# Nanobody substitutions against a Photorhabdus tape measure protein

The target was the tape measure protein of a contractile injection system from Photorhabdus temperata, possibly a single domain of it. The site combined helical segments and neighbouring loops, with exposed hydrophobic side chains among polar ones.

Target sequence: MPKQTPLYQINNAGILVLWPMIPALFNQFGLLDDKIFIHHQAQLSAINFLNYLIWGNEEIQTEQNILNNVLCGLTADEIIQLTPLEPEKELIIDQWLNTIISQLPGWKKLTRNDARQLFLQRPGELLISDQEIKITVQHQPFDVLLTNWPWPLNIAKFPWLDRHLLIDWQNI

Starting nanobody (VHH): QVQLVESGGGLVQAGGSLRLSCAASGSISSFKVAGWYRQAPGKQRELVAAIFKGGSLYYADSVKGRFTLSRDNAKNTVYLQMNSLKPEDTAVYYCNVGATDSYWGQGTQVTVSS

Predicted structure:
């Protein structure tokens, strides 16, 4: 049978603007030991935390775990049951995001909801191969707000993944 | 499909004022962002001012304190009040709303003479 490279349509490609900060969030919840997830349940918790970070308490009409699965070291197709977070964890994630927004050069006037809707919930494509993971992010005219970003946006590296993520922001 | 019509451009002396209007055929409050961009000859289009769905306002550093963005949701119109105009503000100004689909106006010329 011919070998096919899976291509996925995703609605949260923009989470990768925050890629270097994500390990610190997972560490704050005790999910990592020596940069590796402590167990499978920690990976599932991380997926749930990323979902809340990206969507908040919005009613979600799509099943968009594909990218979050891959970011947390699972296969893209794995079916994950998301559960509501305790209010204390929601508050921690919201405060973490507020702190980041206040420190980023183009974002400090944005609300959490604006940052989520304009950037974190950005449509894109995910291509997975044996050698690389490639994300293409849908261009928007206000992506000028990502100019002079404090870290690279064309690559993401996570210590628990065996491949780098290559990211195409299409005109950044 | 949303259509945008810009108006209010023209020729003005340095230090003068202009008010740009962008009338939309649909509800502006439903878009994630509405704003003004400008493009001078030979330069890339830059974001001048934007209002986001959450109510936040952005202004480019070059226009802070001189330009004021506002919107009238009842008229589906966004305004750019431009005060203390400088020759470097000379450009074609474009209205844009987005984000899932991006809609642009035709542009309105602003020329600031010294």
């Amino acid at each position: 049978m011919p070998k096919q490279t899976p291509l996925y349509q995703i609605n949260n490609a923009g989470i990768l603007v925050l890629w270097p900060m994500i390990p610190a969030l997972f560490n704050q919840f005790g999910l990592l030991d020596d940069k590796i997830f402590i167990h499978h349940q920690a990976q599932l918790s991380a997926i749930n935390f990323l979902n809340y970070l990206i969507w908040g308490n919005e009613e979600i009409q799509t099943e968009q775990n594909i990218l979050n699965n891959v970011l947390c070291g699972l296969t893209a197709d794995e079916i994950i049951q998301l559960t509501p977070l305790e209010p204390e964890k929601e508050l921690i994630i919201d405060q973490w995001l507020n702190t980041i927004i206040s420190q980023l050069p183009g974002w400090k006037k944005l609300t959490r909801n604006d940052a989520r809707q304009l950037f974190l919930q950005r449509p894109g494509e995910l291509l997975i191969s044996d050698q690389e993971i490639k994300i293409t992010v849908q261009h928007q005219p206000f992506d000028v707000l990502l100019t002079n970003w404090p870290w690279p946006l064309n690559i993401a590296k996570f210590p628990w993944l065996d491949r780098h993520l290559l990211i195409d922001w299409q005109n950044i | 499909q949303v259509q945008l019509v810009e108006s209010g451009g023209g020729l003005v002396q340095a230090g003068g004022s202009l008010r740009l209007s962008c009338a939309a055929s649909g509800s502006i409050s439903s878009f994630k962002v509405a704003g003004w961009y400008r493009q001078a000859p030979g330069k890339q289009r830059e974001l001048v001012a934007a209002i986001f769905k959450g109510g936040s306002l952005y202004y480019a550093d070059s226009v802070k304190g001189r330009f004021t963005l506002s919107r009238d949701n009842a008229k589906n119109t966004v305004y750019l009040q431009m005060n203390s105009l400088k020759p470097e503000d000379t450009a074609v100004y474009y209205c844009n709303v987005g984000a899932t689909d991006s809609y642009w106006g035709q542009g309105t010329q602003v020329t600031v003479s010294s």

All structures and outcomes here came from computer prediction, with nothing measured at the bench. Numbering is sequential along each chain rather than by an antibody scheme, and in the contacts described, residues from K109 upward are the target's.

At the start, the binder's CDR2 lay against the target's D114: G54 and S56 hydrogen bonded to it, F52 covered L110, D114, L118 and L145, and Y58 met L145. In CDR1, K32 engaged Q117 and V33 touched F142. CDR3 and framework residues Y37, L47 and W104 lined the stretch from Q140 to L145. Each trial was built on the baseline, the leading design at that point, and compared with it.

## Trial 1: G54R, Y58F, N96D

This set was flagged as probably binding far more loosely than the baseline. No reliable pose emerged, so new contacts could not be read. Arginine added bulk where the G54 backbone had bonded to the target's D114, Y58 lost its hydroxyl near L145, and position 96 put a charge beside P141. Their effects could not be separated.

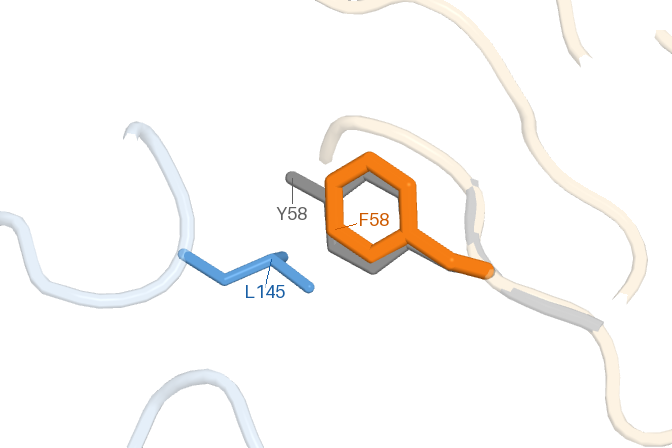
Y58F beside target L145, with the variant laid onto the earlier pose; close-ups show old side chains gray, new ones orange and target residues blue. These views use one predicted model apiece and draw its polar contacts as dashes; the text follows the consensus of the predictions, so the two can differ.

## Trial 2: T100R

The T100R substitution reduced predicted affinity. T100, in CDR3, had only grazed the target's Q138 and Q140, yet the variant could not be placed with confidence. A long, charged side chain may have suited this edge poorly, but the contacts did not show why.

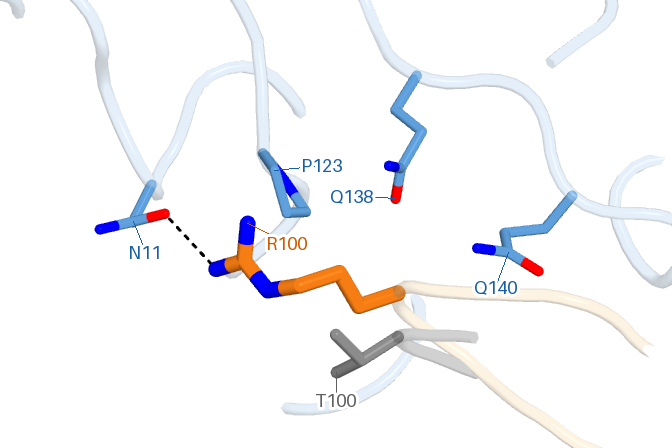
T100R with target P123, Q138 and Q140.

## Trial 3: N96S

N96S came through with predicted affinity up and became the baseline. N96, in CDR3, had brushed the target's P141, while serine made no consistent contact. The gains lay elsewhere: L47 reached F142, and the S56 backbone bonded to D114. The smaller residue may have let its neighbours settle against the target.

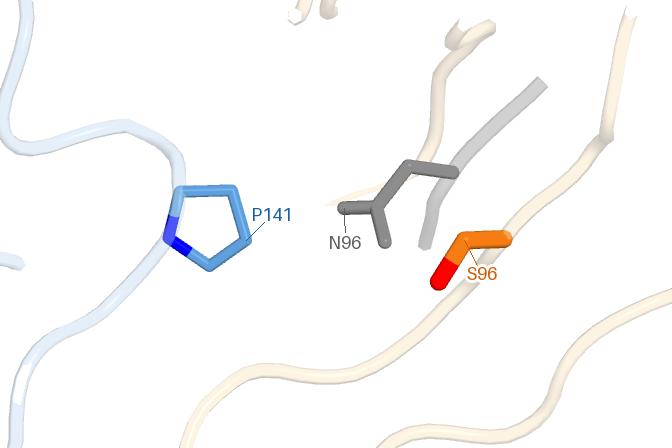
N96S near target P141.

## Trial 4: K32R, F52I, G54K

For K32R, F52I and G54K, predicted binding was far lower, with no dependable pose. K32 had rested on the target's Q117, F52 had spanned five residues including L110, L118 and L145, and G54 had bonded to D114. Isoleucine probably could not cover the ring's footprint, although either other substitution could have contributed.

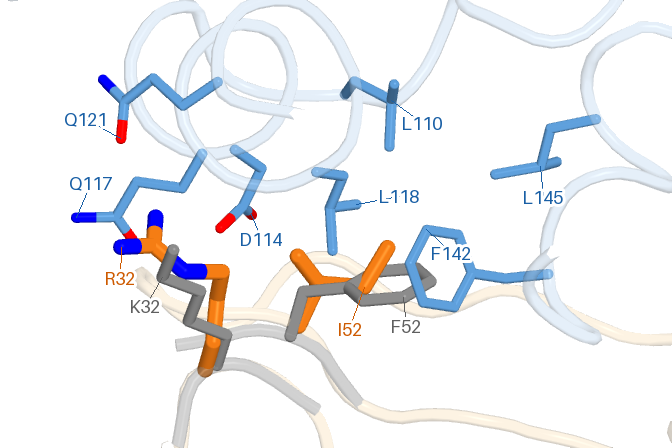
F52I and K32R laid onto the earlier pose, with target L110, Q117, L118 and L145.

## Trial 5: G54N, S56A, A99L

This combination was flagged as probably much looser, and its placement was uncertain. Alanine removed the hydroxyl from S56, which had bonded to the target's D114 and T111 backbone. Asparagine enlarged position 54 beside D114, and leucine enlarged A99, which had met Q140 and F142. Lost polar contacts and crowding were both plausible causes.

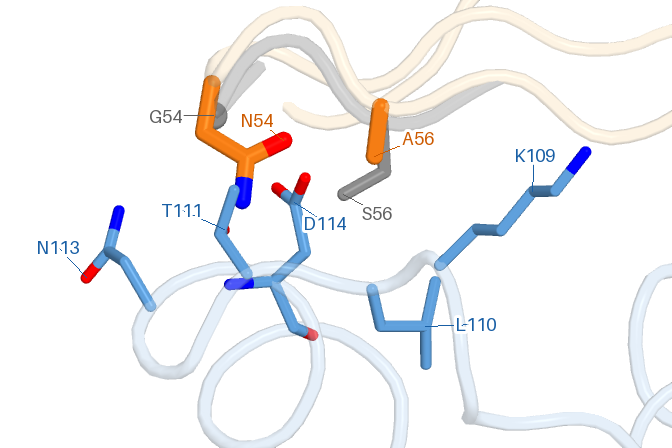
S56A and G54N laid onto the earlier pose, with target K109, T111 and D114.

## Trial 6: G54S

The G54S substitution lowered predicted affinity. A serine side-chain bond to the target's D114 replaced glycine's backbone bond. V33 gained L118, and Y37 bonded to the P141 and F142 backbone, but L47 left F142 and S56 lost both L110 and its bond to T111. The new hydroxyl apparently came at its neighbour's expense.

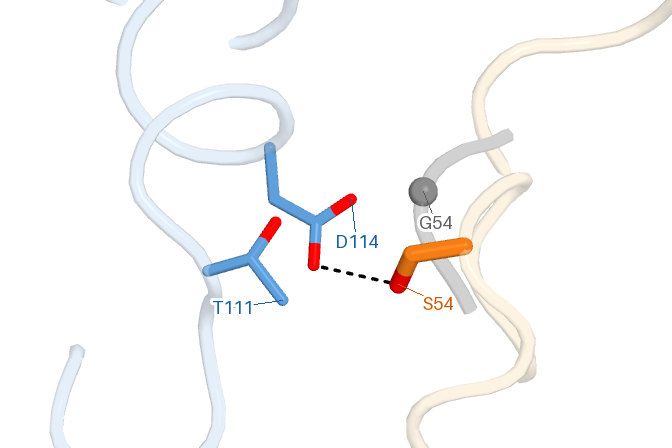
G54S with target T111 and D114.

## Trial 7: F52N, G54N, Y58L

These CDR2 substitutions came back with predicted affinity sharply down and no trustworthy pose. F52 had covered the target's leucines and Y58 had lain against V144 and L145. Removing both rings, one for a polar amide, probably left that hydrophobic surface poorly matched, though G54N also altered the residue bonded to D114.

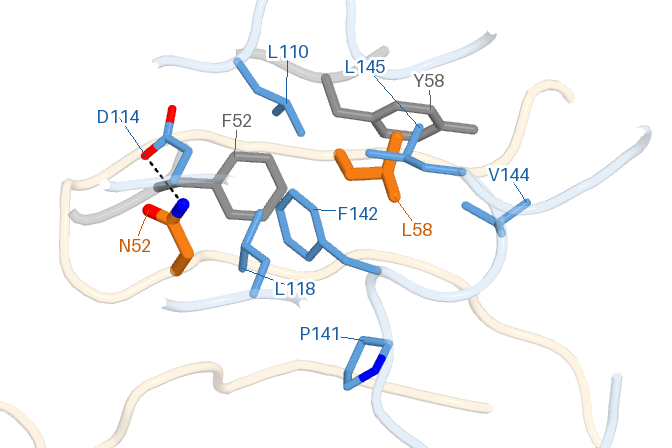
F52N and Y58L with target L110, L118, V144 and L145.

## Trial 8: K32Y

For K32Y, modelled binding was far lower. The lysine in CDR1 had lain along the target's Q117, whereas the tyrosine variant found no convincing placement. A rigid ring may have been a poor replacement for a flexible, charged chain there.

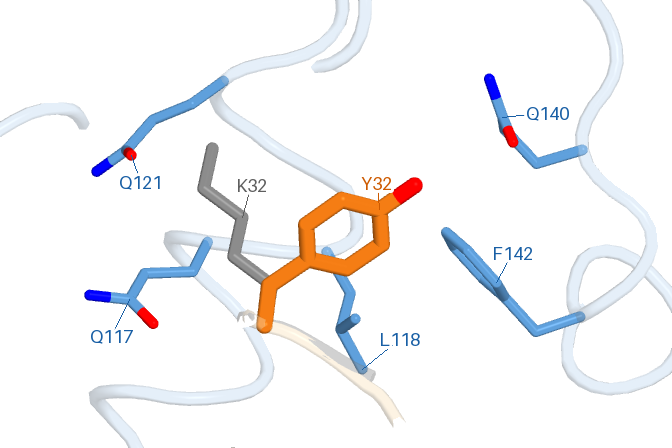
K32Y laid onto the earlier pose, with target Q117, L118 and Q121.

## Trial 9: G54S, S56N, G98Y

This set was flagged as probably far tighter and was carried forward as the baseline. In CDR3, G98 had made no lasting contact, but Y98 lay against the target's L118, Q140 and F142. S54 bonded to D114 through both backbone and side chain. N56 gave up serine's contacts with L110, T111 and D114 for a bond to the K109 backbone.

Elsewhere, V33 gained L118, Y37 bonded to the F142 backbone and D101 to Q140, while L47 and A99 left F142. The new ring plausibly filled unused hydrophobic space, but no variant isolated it. G54S had been unfavourable alone, so its value may have depended on the accompanying substitutions.

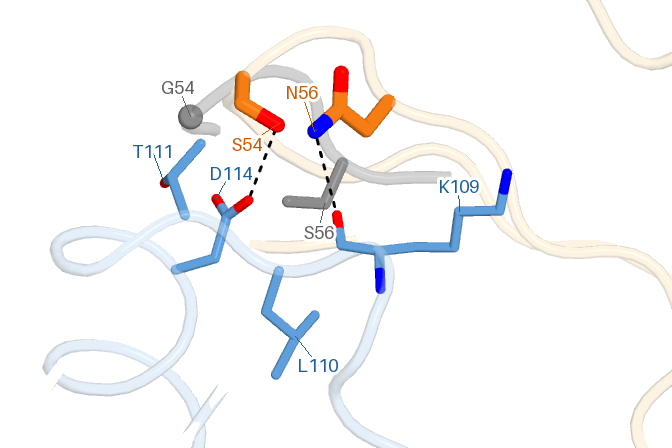
S56N and G54S with target K109, L110, T111 and D114.

## Trial 10: K32Y

The K32Y substitution greatly reduced predicted affinity on this baseline too. Tyrosine kept lysine's contact with the target's Q117, and Y37 and L47 added contacts around P141 and F142, but D101 lost its bond to Q140. These shifts did not explain so large a drop, though both backgrounds favoured lysine.

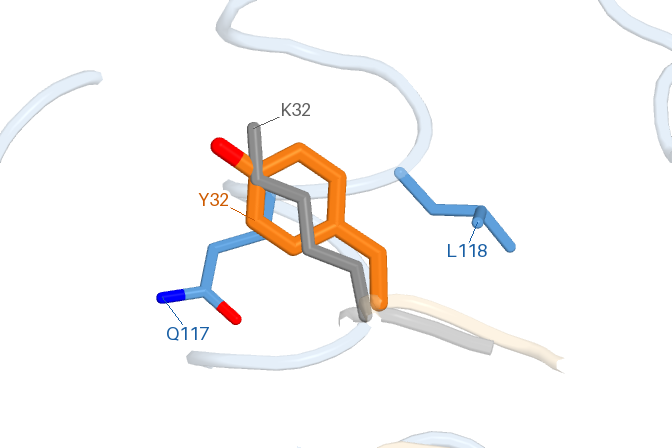
K32Y with target Q117 and L118.

## Trial 11: S102V

S102V registered a fall in predicted affinity. Valine preserved this CDR3 position's contact with the target's P141 but had no hydroxyl to bond to Q140, and neighbouring D101 lost its Q140 bond as well. The glutamine seemed to call for polar partners.

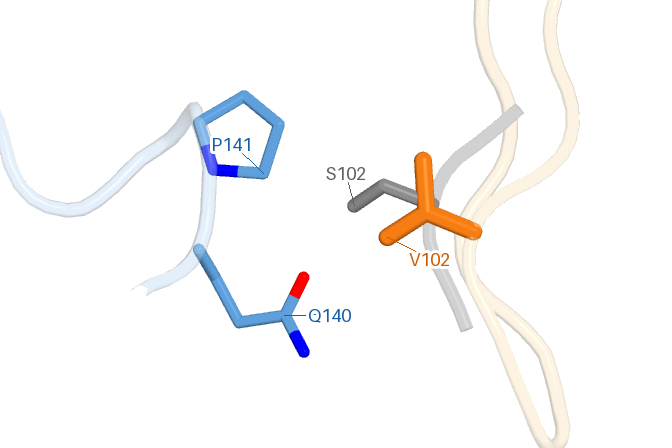
S102V with target Q140 and P141.

## Trial 12: F52Y, S54K, Y58E

For F52Y, S54K and Y58E, computed binding was much lower, and the nanobody adopted a different pose. Position 52 left the target's leucines for P141, K54 made no regular contact where serine had held D114, and E58 bonded to H139 instead of touching L145. Lysine formed no salt bridge with D114, despite their opposite charges.

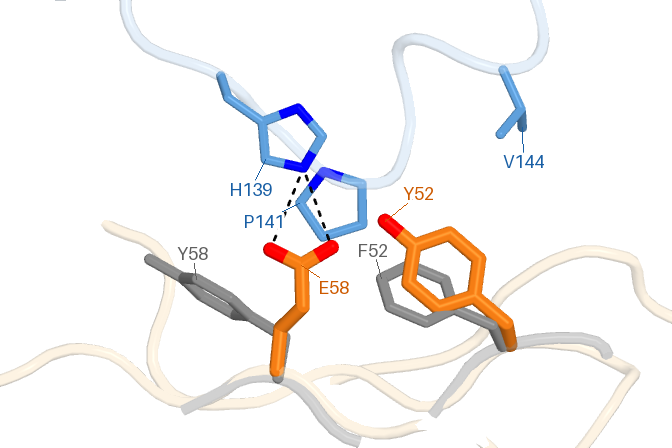
F52Y and Y58E with target H139, P141 and V144, the old binder laid onto the new pose.

## Trial 13: F31Y, K53S, N56S

This trio was flagged as probably far looser. Position 31, in CDR1, stayed clear of the target. S53, in CDR2, bonded to Q117, which lysine had only skimmed, and Y37 gained a bond to the P141 backbone. However, S56 lost asparagine's bond to the K109 backbone, and D101 released Q140. The new bonds apparently did not compensate, though no single cause was isolated.

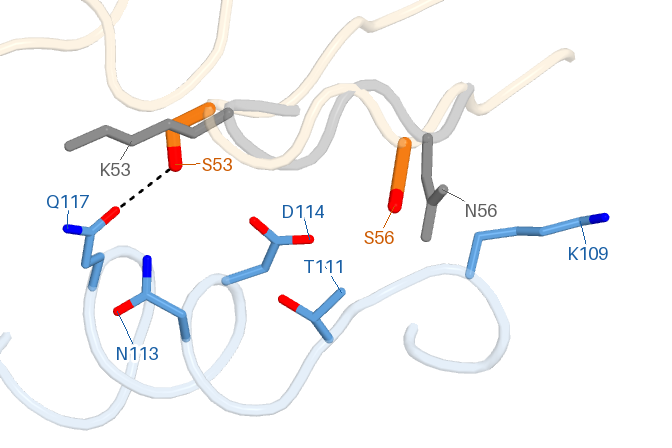
N56S and K53S with target K109, T111, D114 and Q117.

## Trial 14: K32S, F52R, K53Q

These substitutions greatly reduced predicted affinity and left the pose unresolved. Serine shortened the side chain lying along the target's Q117, and glutamine removed a positive charge near D114. Arginine replaced the F52 ring with a charged group over L110, L118 and L145, a likely mismatch, though not tested alone.

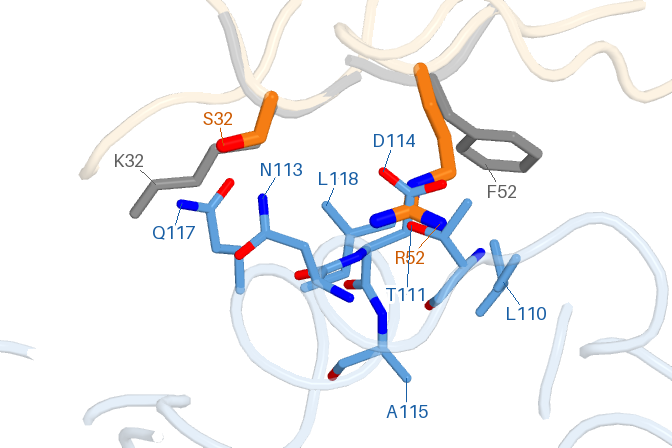
F52R and K32S laid onto the earlier pose, with target L110, D114, Q117 and L118.

## Trial 15: A34M, N56S, D101R

This variant came back with predicted affinity down. Position 34, in CDR1, remained out of contact. S56 kept the bond to the target's K109 backbone this time, so asparagine was not essential for it, and S54 gained T111. R101 only glanced Q140, where aspartate had hydrogen bonded, the clearest local loss.

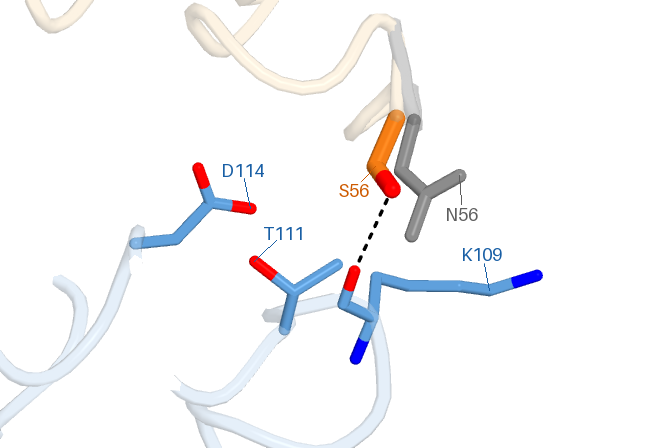
N56S with target K109, T111 and D114.

## Trial 16: V33W, S54Q, Y98A

For V33W, S54Q and Y98A, expected binding was far lower, with no credible placement. V33 and Y98 had shared the target's L118 and F142, and tryptophan at 33 evidently did not make up for the ring removed at 98. Glutamine also lengthened the side chain that had bonded closely to D114.

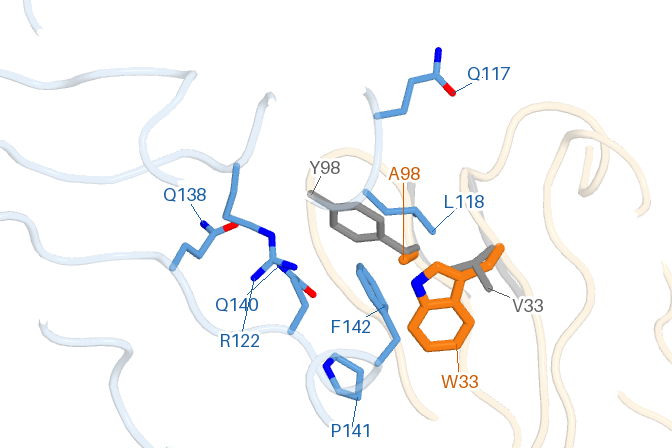
Y98A and V33W laid onto the earlier pose, with target L118, Q140 and F142.

## Trial 17: S54G, Y98R, S102N

This set was flagged as probably much looser, and no pose could be trusted. Glycine removed the hydroxyl bonded to the target's D114, arginine brought charge to the ring's place against L118 and F142, and asparagine enlarged Q140's partner at 102. Three separate contact points had changed, so blame could not be assigned.

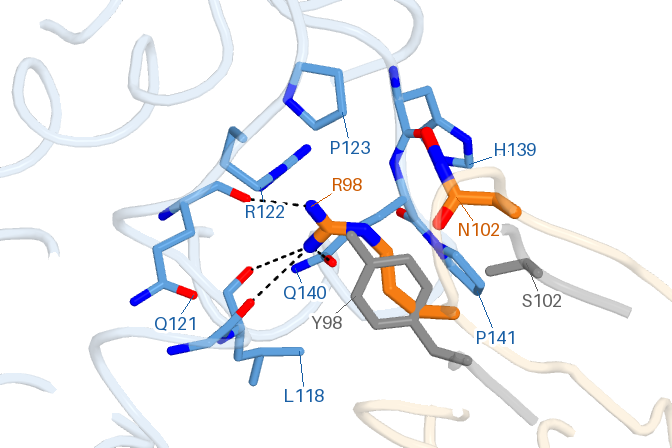
Y98R and S102N with target L118, R122, Q140 and P141.

## Trial 18: F52V, Y58F, S102L

These substitutions reduced predicted affinity. V52 retained only the target's D114 among phenylalanine's contacts. F58 kept L145 and spread onto K109 and L110, perhaps partly compensating, while the L57 backbone bonded to K109. L102 held P141, but both it and D101 lacked bonds to Q140, as with S102V. Y37 also lost its bond to the F142 backbone.

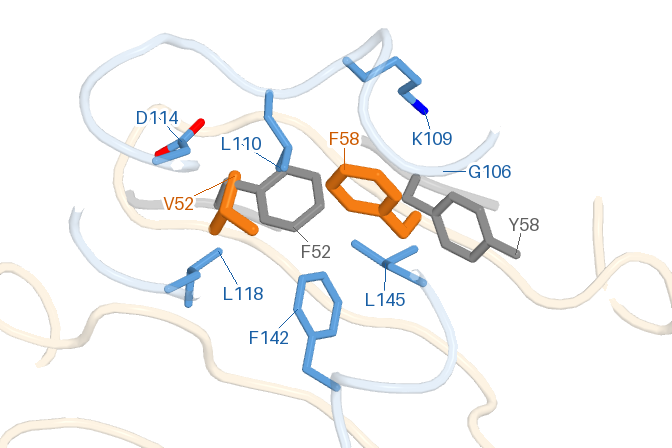
F52V and Y58F with target K109, L110, D114, L118 and L145.

## The resulting design

The best design was that of trial 9, carrying G54S, S56N, N96S and G98Y. It was predicted to bind far better than the starting nanobody, with a confidently modelled interface.

Final sequence: QVQLVESGGGLVQAGGSLRLSCAASGSISSFKVAGWYRQAPGKQRELVAAIFKSGNLYYADSVKGRFTLSRDNAKNTVYLQMNSLKPEDTAVYYCSVYATDSYWGQGTQVTVSS

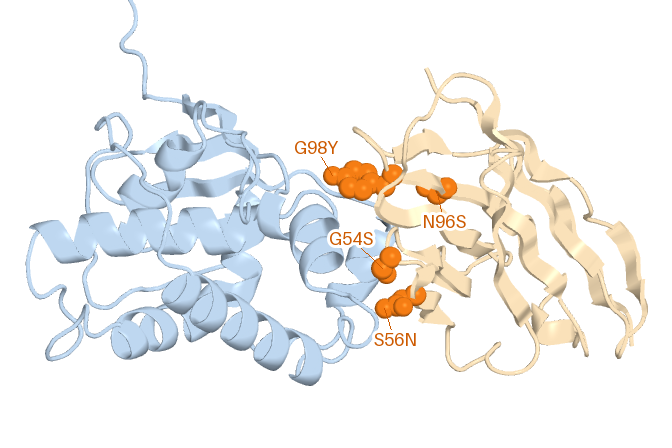
The final complex, with the target pale blue, the binder pale orange and side chains that differ from the start as orange spheres.

## What the predictions favoured

The predictions favoured aromatic cover for the target's hydrophobic surface: binder F52 over L110, L118 and L145, Y98 beside V33 over L118 and F142, and Y58 against L145. Framework Y37, L47 and W104 completed the cover around P141 to L145. Every variant replacing F52 or Y98 fared worse, although always with other substitutions present.

Around that surface, they favoured compact polar side chains: S54 for the target's D114, N56 for the K109 backbone, and D101 and S102 for Q140. S54 appeared favourable only together with N56 and Y98. Serine was preferred to asparagine at 96, despite making no consistent contact, and lysine to tyrosine at 32, beside Q117.

The substitutions to avoid on single-site evidence were K32Y, T100R and S102V. Combined trials also argued against side chains larger than serine at 54, small or charged residues at 52 and 98, and changes that broke the hydrogen bonds to the target's Q140.